Minibinder variants against an antitoxin SocA-like Panacea domain-containing protein

The site on this antitoxin SocA-like Panacea domain-containing protein poses a mixed chemical problem. Aromatic and aliphatic side chains lie among charged groups and exposed loop backbone, so a binder has to cover greasy surface without stranding polar atoms away from water. The binder here is a helical miniprotein of 72 residues. Every structure and effect described comes from a computed model of the interface, and none is measured.

Target sequence: MNNKDMIKLERPYNAMDVANHVVQYFIDTNHKIPNLLLLKILYYLQADSLRQLGTPLFNGKIEKWGYGPVEPEVYSYFKSYGAAPIDSTAQYVEIGNDGSWHLINPINRQLQSQDVSVINKLANEIYNKYGDKPFQLVSKTHKEPMWSKDESKIRSGAMHIPYDNEEIREYFSNQGNWPWEN

Starting binder: MTLKELSELLKKVKKESEKKTKKVEKMYDKLMIEGIPLDDPEEFARSSIEAYNVNKYLVKLVIEFEKLEAEQ

Predicted complex (target, then binder):
């Protein structure tokens, strides 16, 4: 039975709420994942929303780092795990549109049920194919033109280079470019 | 073990957890942000598991502290 205090979230979500959902899903299915895999899952979840709906799943920008696409806030909250499996969701800080500060506890926050279904299917597919070889998934992201076109900037130390959501949408809207069955 | 003794152990374990965690974060930032390949991927994996294990031990000790305190 759900807690009466559950907060029903609306699209586009905070990236941390999506990340915490994915973390909790893998905890509950006994397939705990490391941060590197979480970051790539988030990238493809965003790409899936963009290609299918034309709108982002979550707010904020994914950035082009040396090891592929990264949502920087999610990286920051889970980086202390290094390569170890993530075994807990994270509280996080949210700044409202009015400049107010809030400490968000994920226990009472729910994504929409239709999004949950889509998220779980794609996240599980990515885990099944790359869960034991996350660096091969990184290599896959390096071959995508959105990343590879900026490779020399990334390798020379440019920081905070954002992905453009429209470029993501356009690339993955071409059927031959989408690598997942879901 | 007394509450005082457990508190002293907690302080030691907390310091060790922080040290191990900082080591892992430093290695991971070089990899992820700077794009510098790992010199020793097995050491990174081992250091990550080591930091994780110390942190789990710390959490267990905090739980035991809370139980003992409530019994007093």
């Amino acid at each position: 039975m759900n807690n009466k205090d559950m907060i029903k979230l609306e699209r586009p979500y905070n990236a941390m709420d999506v990340a915490n959902h994915v973390v909790q899903y893998f905890i509950d299915t006994n397939h705990k994942i490391p941060n590197l895999l979480l970051l790539k899952i988030l990238y493809y979840l965003q790409a899936d929303s963009l290609r299918q709906l034309g709108t982002p799943l979550f707010n904020g920008k994914i950035e082009k780092w040396g090891y592929g696409p990264v949502e920087p806030e999610v990286y920051s909250y889970f980086k202390s795990y290094g390569a170890a499996p993530i075994d807990s969701t994270a509280q996080y800080v949210e700044i409202g549109n009015d400049g107010s500060w809030h400490l968000i506890n994920p226990i009472n926050r729910q994504l929409q049920s239709q999004d949950v279904s889509v998220i779980n299917k794609l996240a599980n597919e990515i885990y099944n194919k790359y869960g034991d070889k996350p660096f091969q998934l990184v290599s896959k992201t390096h071959k995508e033109p959105m990343w590879s076109k900026d490779e020399s900037k990334i390798r020379s130390g440019a920081m905070h280079i954002p992905y453009d959501n429209e470029e993501i949408r356009e690339y993955f809207s071409n059927q031959g470019n989408w690598p997942w069955e879901n | 073990m007394t509450l005082k003794e457990l508190s002293e152990l907690l302080k030691k374990v907390k310091k060790e957890s922080e040290k191990k965690t900082k080591k892992v974060e430093k290695m991971y930032d070089k990899l992820m942000i700077e794009g510098i390949p790992l010199d020793d991927p097995e050491e990174f994996a081992r250091s990550s598991i080591e930091a994780y294990n110390v942190n789990k031990y710390l959490v267990k000790l905090v739980i035991e502290f809370e139980k003992l305190e409530a019994e007093q």

At the start, the binder's first helix runs past target Trp65, Tyr67, Tyr75, Lys79 and Ser80, while its second helix meets the stretch from target Tyr81 to Asp87. Each variant is compared with the baseline, the best design up to that point, and a mutation is carried forward only if it improves on that design.

I33M leaves computed binding about where it was. On the first helix, isoleucine rests against target Trp65 and Met159. Methionine keeps Trp65, gives up Met159 and makes a backbone hydrogen bond to target Gly66, apparently an even trade.

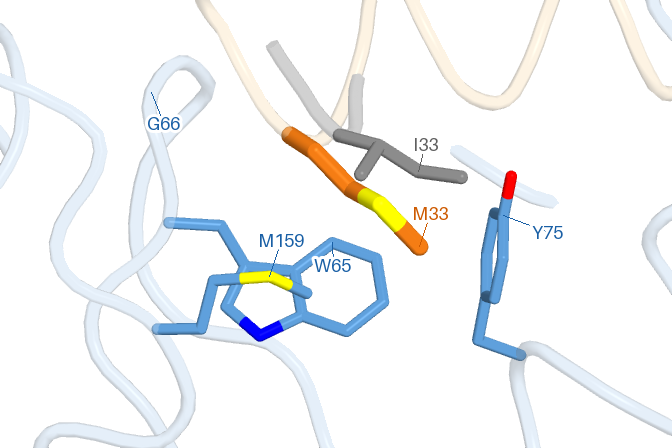
I33M beside target Trp65, Gly66, Tyr75 and Met159, with the old side chain in gray, the new one in orange and target residues in blue. In every panel, a dashed line is a polar contact in that particular model; the text counts only contacts that most of the models share.

E25R is expected to reduce affinity. Binder Glu25, on the first helix, lies against target Lys79 and Ser80, whereas the arginine variant cannot be placed reliably on the target. A positive charge next to Lys79 is a plausible cause.

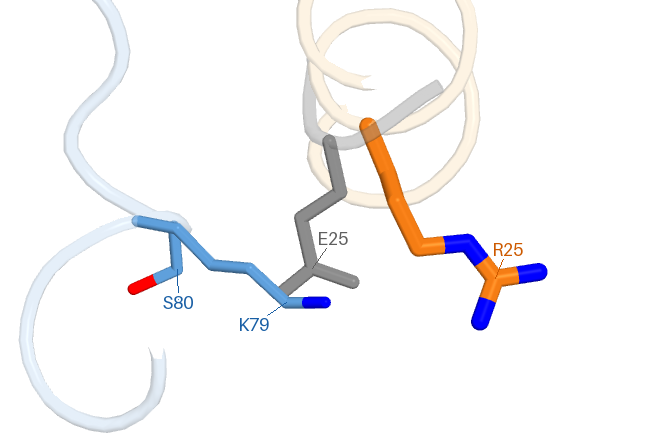
E25R near target Lys79 and Ser80, with the two binders superposed.

With E25D, predicted affinity is lower. Again the binding arrangement is uncertain, although the negative charge survives. Charge alone therefore cannot explain this position, and glutamate's extra length may be what lets it settle against target Lys79 and Ser80. Glu25 stays.

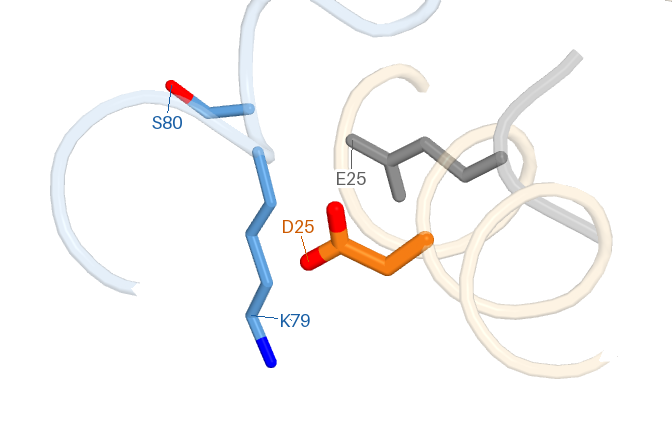
E25D near target Lys79 and Ser80.

The D29V variant is expected to be a much weaker binder. Asp29, a turn further along the first helix, forms a salt bridge with target Lys79 and hydrogen bonds with target Tyr75. With valine, no dependable complex emerges. Its side chain can neither pair with a charge nor accept a hydrogen bond, which probably accounts for the loss.

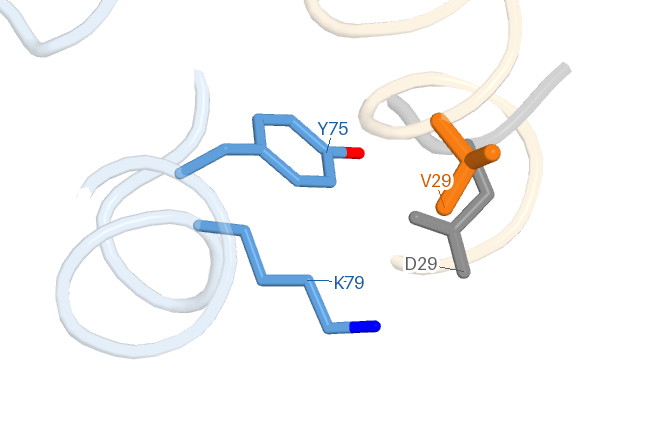
D29V near target Tyr75 and Lys79, with the two binders superposed.

L58Y sends computed binding sharply up. Leucine at this second-helix position has no consistent partner on the target, but tyrosine lies against Val93 and Trp101 in the target's strands. Binder Glu66 also comes into contact with target His102. The longer aromatic side chain seems to reach a hydrophobic patch that leucine misses. This variant becomes the baseline.

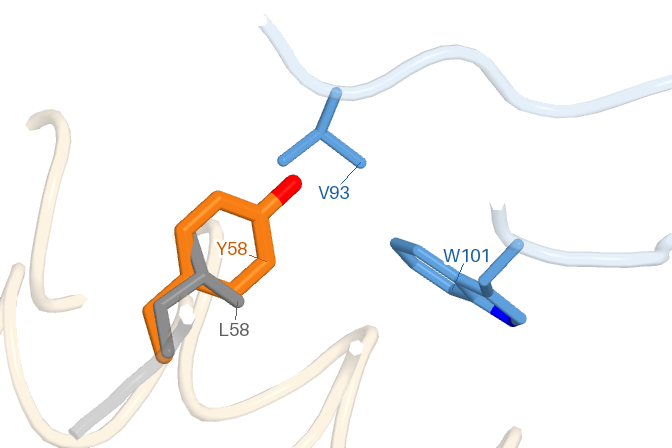
L58Y with target Val93 and Trp101, with the two binders superposed.

S7T makes no appreciable difference to predicted affinity. Serine, early in the first helix, hydrogen bonds to target Trp101, which threonine only grazes. Binder Glu69 also no longer sits close to the like charge of target Asp98. These changes may offset each other, or both may be minor.

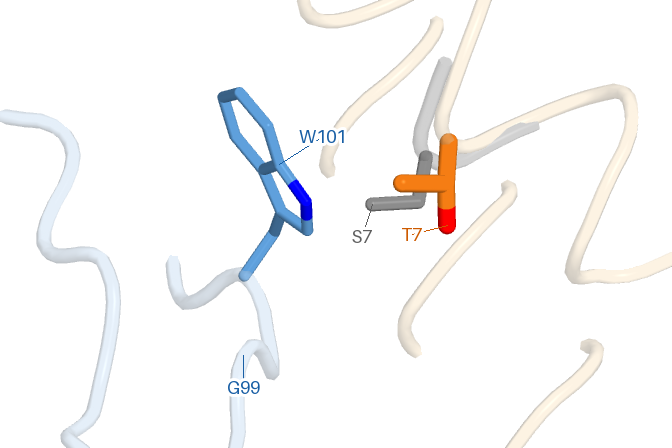
S7T beside target Gly99 and Trp101.

L31V is expected to bind about as well as the baseline. Either side chain leans on target Tyr67 from the first helix. Binder Ile36 gains a backbone hydrogen bond to that tyrosine, while binder Tyr28 loses its bond to target Leu36 and binder Ser48 loses its packing against target Gly82 and Ala83. The smaller hydrophobe appears adequate.

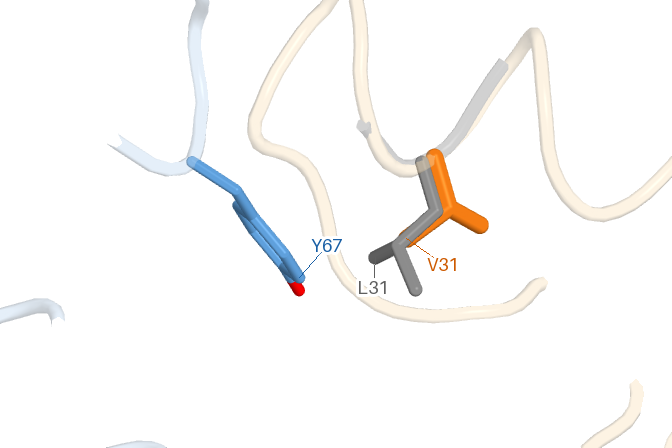
L31V beside target Tyr67.

After I33L, computed binding holds steady. In the current baseline, isoleucine touches target Trp65 and shares a backbone hydrogen bond with target Gly66. Leucine keeps Trp65 and exchanges that bond for contact with target Met159. Together with the methionine result, this suggests that Trp65 accepts several hydrophobic shapes.

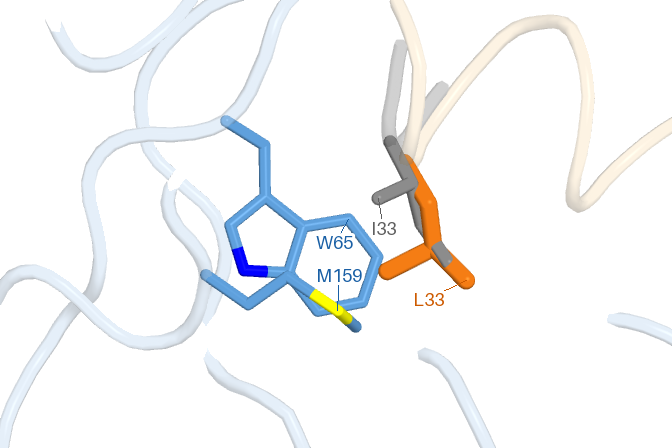
I33L beside target Trp65 and Met159.

Y28F is expected to enhance affinity. Both rings sit on the first helix among target Asn35, Tyr75, Lys79 and Gly82. Removing the hydroxyl ends a hydrogen bond to the backbone of target Leu36, and the residue's own backbone now bonds to Tyr75. The ring seems to do the useful work, and the hydroxyl may not repay the cost of leaving water. Phe28 joins Tyr58 in the baseline.

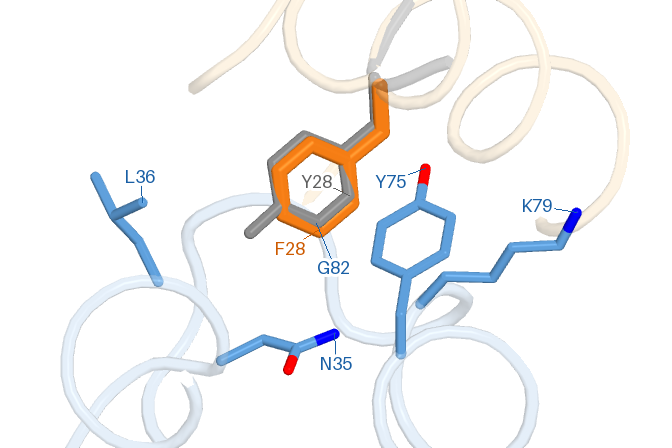
Y28F among target Asn35, Leu36, Tyr75, Lys79 and Gly82.

Predicted affinity is lower for K14W. Lysine on the first helix stretches across target Ile95 and Trp101, while tryptophan meets only Trp101. A flexible chain may follow this surface better than a broad, rigid ring, even though the neighbors are hydrophobic.

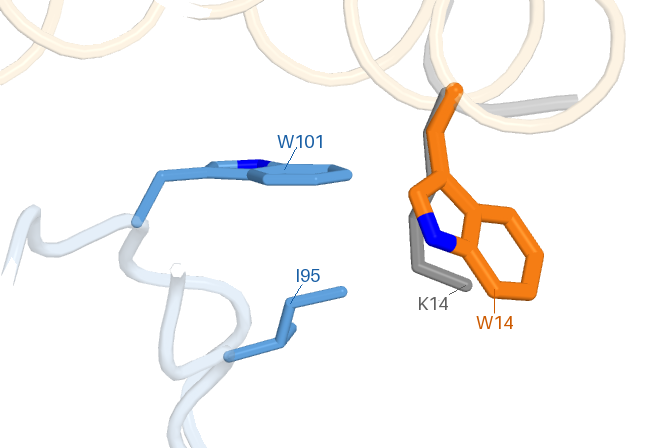
K14W beside target Ile95 and Trp101.

K11Y has little effect on computed binding. Lysine at this first-helix position touches target Trp101, and tyrosine reaches target Ile95 as well. Elsewhere, binder Asp29 gains packing against target Tyr75 and binder Lys56 loses packing against target Asp87. The added contact brings no evident net benefit, and Lys11 remains.

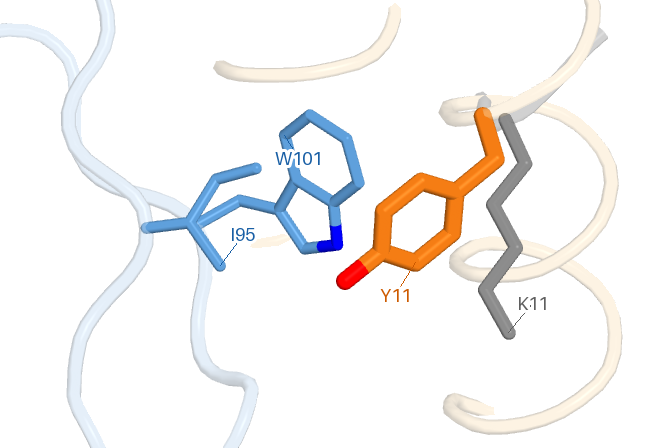
K11Y beside target Ile95 and Trp101.

With E66L, predicted affinity is essentially unchanged. Glutamate, late in the second helix, lies against target His102 and hydrogen bonds to the backbone of target Leu103, whereas leucine makes no lasting contact. Binder Ser7, Leu10 and Lys11 also let go of target Trp101, while binder Ile49 picks up target Ala84. The contacts do not explain why these losses cost so little.

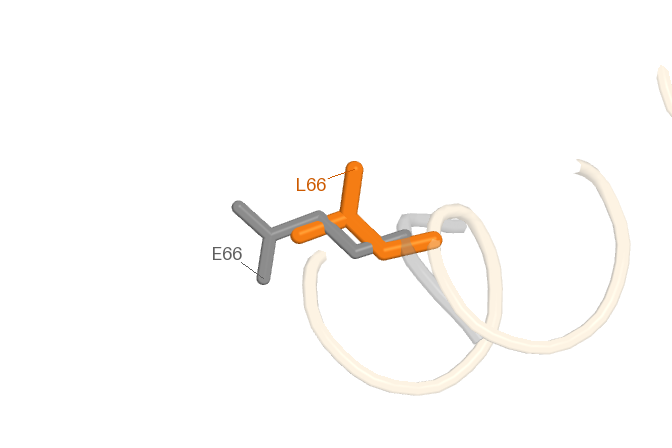
E66L in the superposed binders, with no target residue near enough to draw.

Computed binding drops steeply with F44Q. From the second helix, phenylalanine covers target Gly82 and Ala83, but glutamine finds no stable contact and the binder shifts. Binder Thr21 and Glu25 leave target Ser80, and binder Phe28 leaves target Asn35. New contacts, from binder Lys22, Glu25 and Ile33 to target His160, Tyr75 and Tyr67 respectively, do not compensate. A flat ring over these small loop residues probably helps hold the whole binder in register.

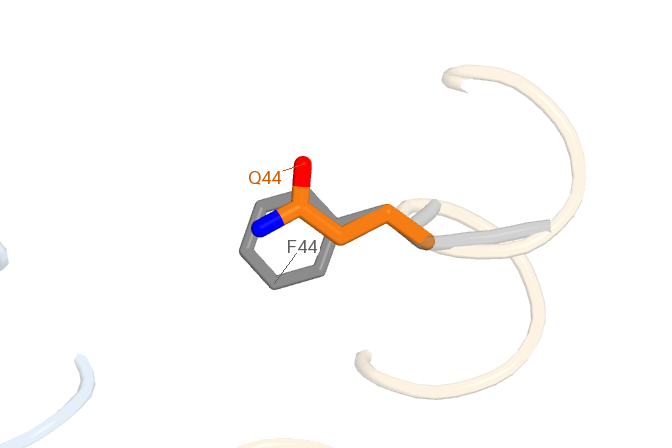
F44Q in the superposed binders, with no target residue near enough to draw.

I63V is expected to leave affinity much the same. Isoleucine on the second helix rests on target Leu103, and the shorter valine only brushes it. Close packing at this spot appears dispensable.

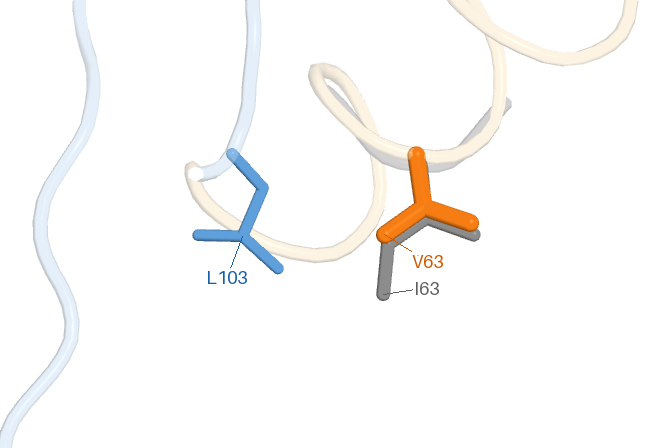
I63V beside target Leu103.

I63Y gives a far lower predicted affinity. Tyrosine loses isoleucine's contact with target Leu103 and finds no steady replacement. Since valine nearly gives up the same contact without penalty, the likelier cause is that the bulky ring or its hydroxyl cannot be accommodated.

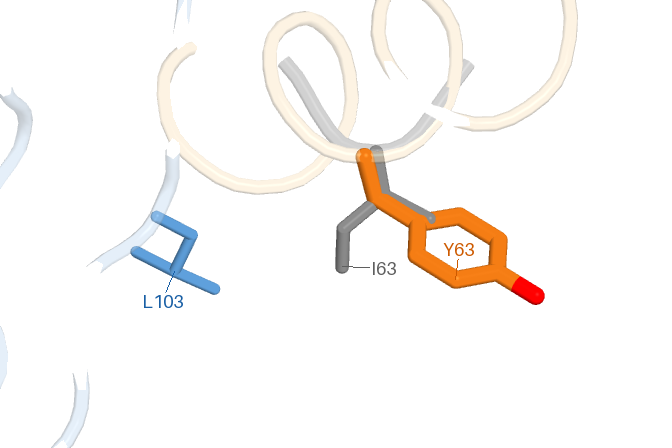
I63Y beside target Leu103.

For E66F, computed binding stays level. Like leucine, phenylalanine drops glutamate's contacts with target His102 and Leu103. Once more binder Ser7, Leu10 and Lys11 part from target Trp101, and binder Ile49 meets target Ala84. Neither hydrophobic replacement engages the target, and Glu66 is retained.

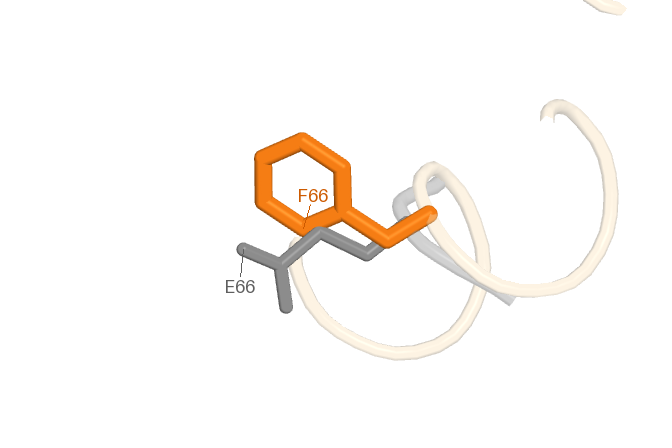
E66F in the superposed binders, with no target residue near enough to draw.

The Y52K variant is expected to be a stronger binder. Tyrosine on the second helix lies along target Tyr81, Ala84 and Asp87 and hydrogen bonds to Asp87. Lysine preserves that packing, forms a salt bridge with Asp87 and hydrogen bonds to the backbone of target Pro85. Binder Ser48 gains target Ala84, while binder Ile33 loses target Met159. Lysine's carbon chain seems to stand in for the ring while its charged tip better suits the aspartate and loop backbone. The mutation is kept.

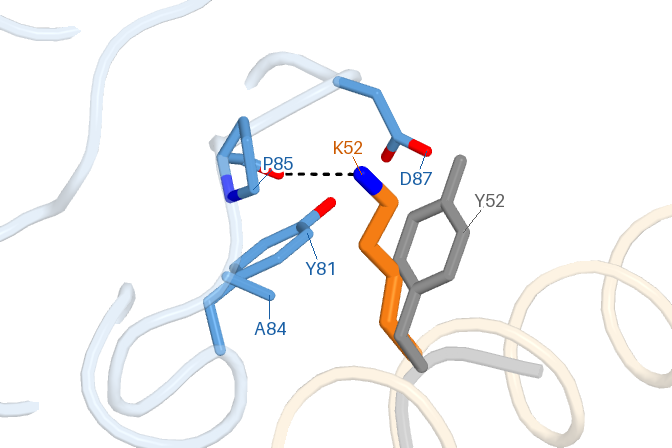
Y52K among target Tyr81, Ala84, Pro85 and Asp87.

The best design overall combines L58Y, Y28F and Y52K. Its predicted affinity is far higher than that of the start, and its interface is modelled with confidence.

Final binder: MTLKELSELLKKVKKESEKKTKKVEKMFDKLMIEGIPLDDPEEFARSSIEAKNVNKYYVKLVIEFEKLEAEQ

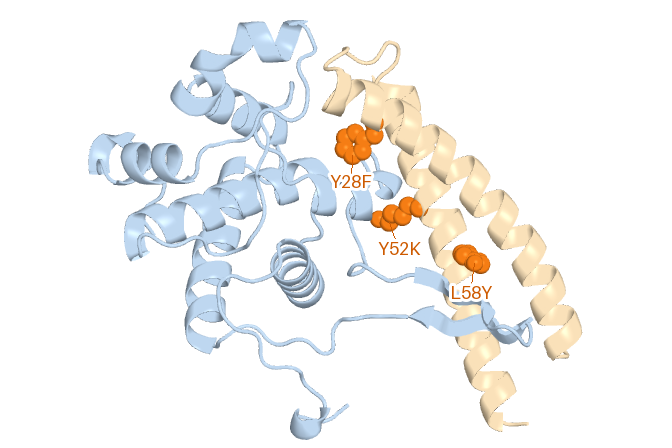
The final complex, with the target in pale blue, the binder in pale orange and the side chains that differ from the start as orange spheres.

The predictions favor a binder with aromatic rings on separate patches of this target: Tyr58 against target Val93 and Trp101, Phe44 over target Gly82 and Ala83, and Phe28, without a hydroxyl, beside target Tyr75. They also favor matched charges of suitable reach, with binder Glu25 and Asp29 around target Lys79 and binder Lys52 at target Asp87. Binder positions 31 and 33 accept each of the hydrophobic side chains tried against target Tyr67 and Trp65, and the mutations at binder positions 7, 11 and 66 make little difference.

The changes to avoid, by these predictions, are reversing or shortening the acid at binder position 25, trading Asp29 for a nonpolar residue such as valine, and replacing the ring at 44 with a polar one such as glutamine. Aromatic bulk appears to help only where the surface suits it: position 14 does better with lysine than with tryptophan, and position 63 does far better with a compact aliphatic side chain than with tyrosine.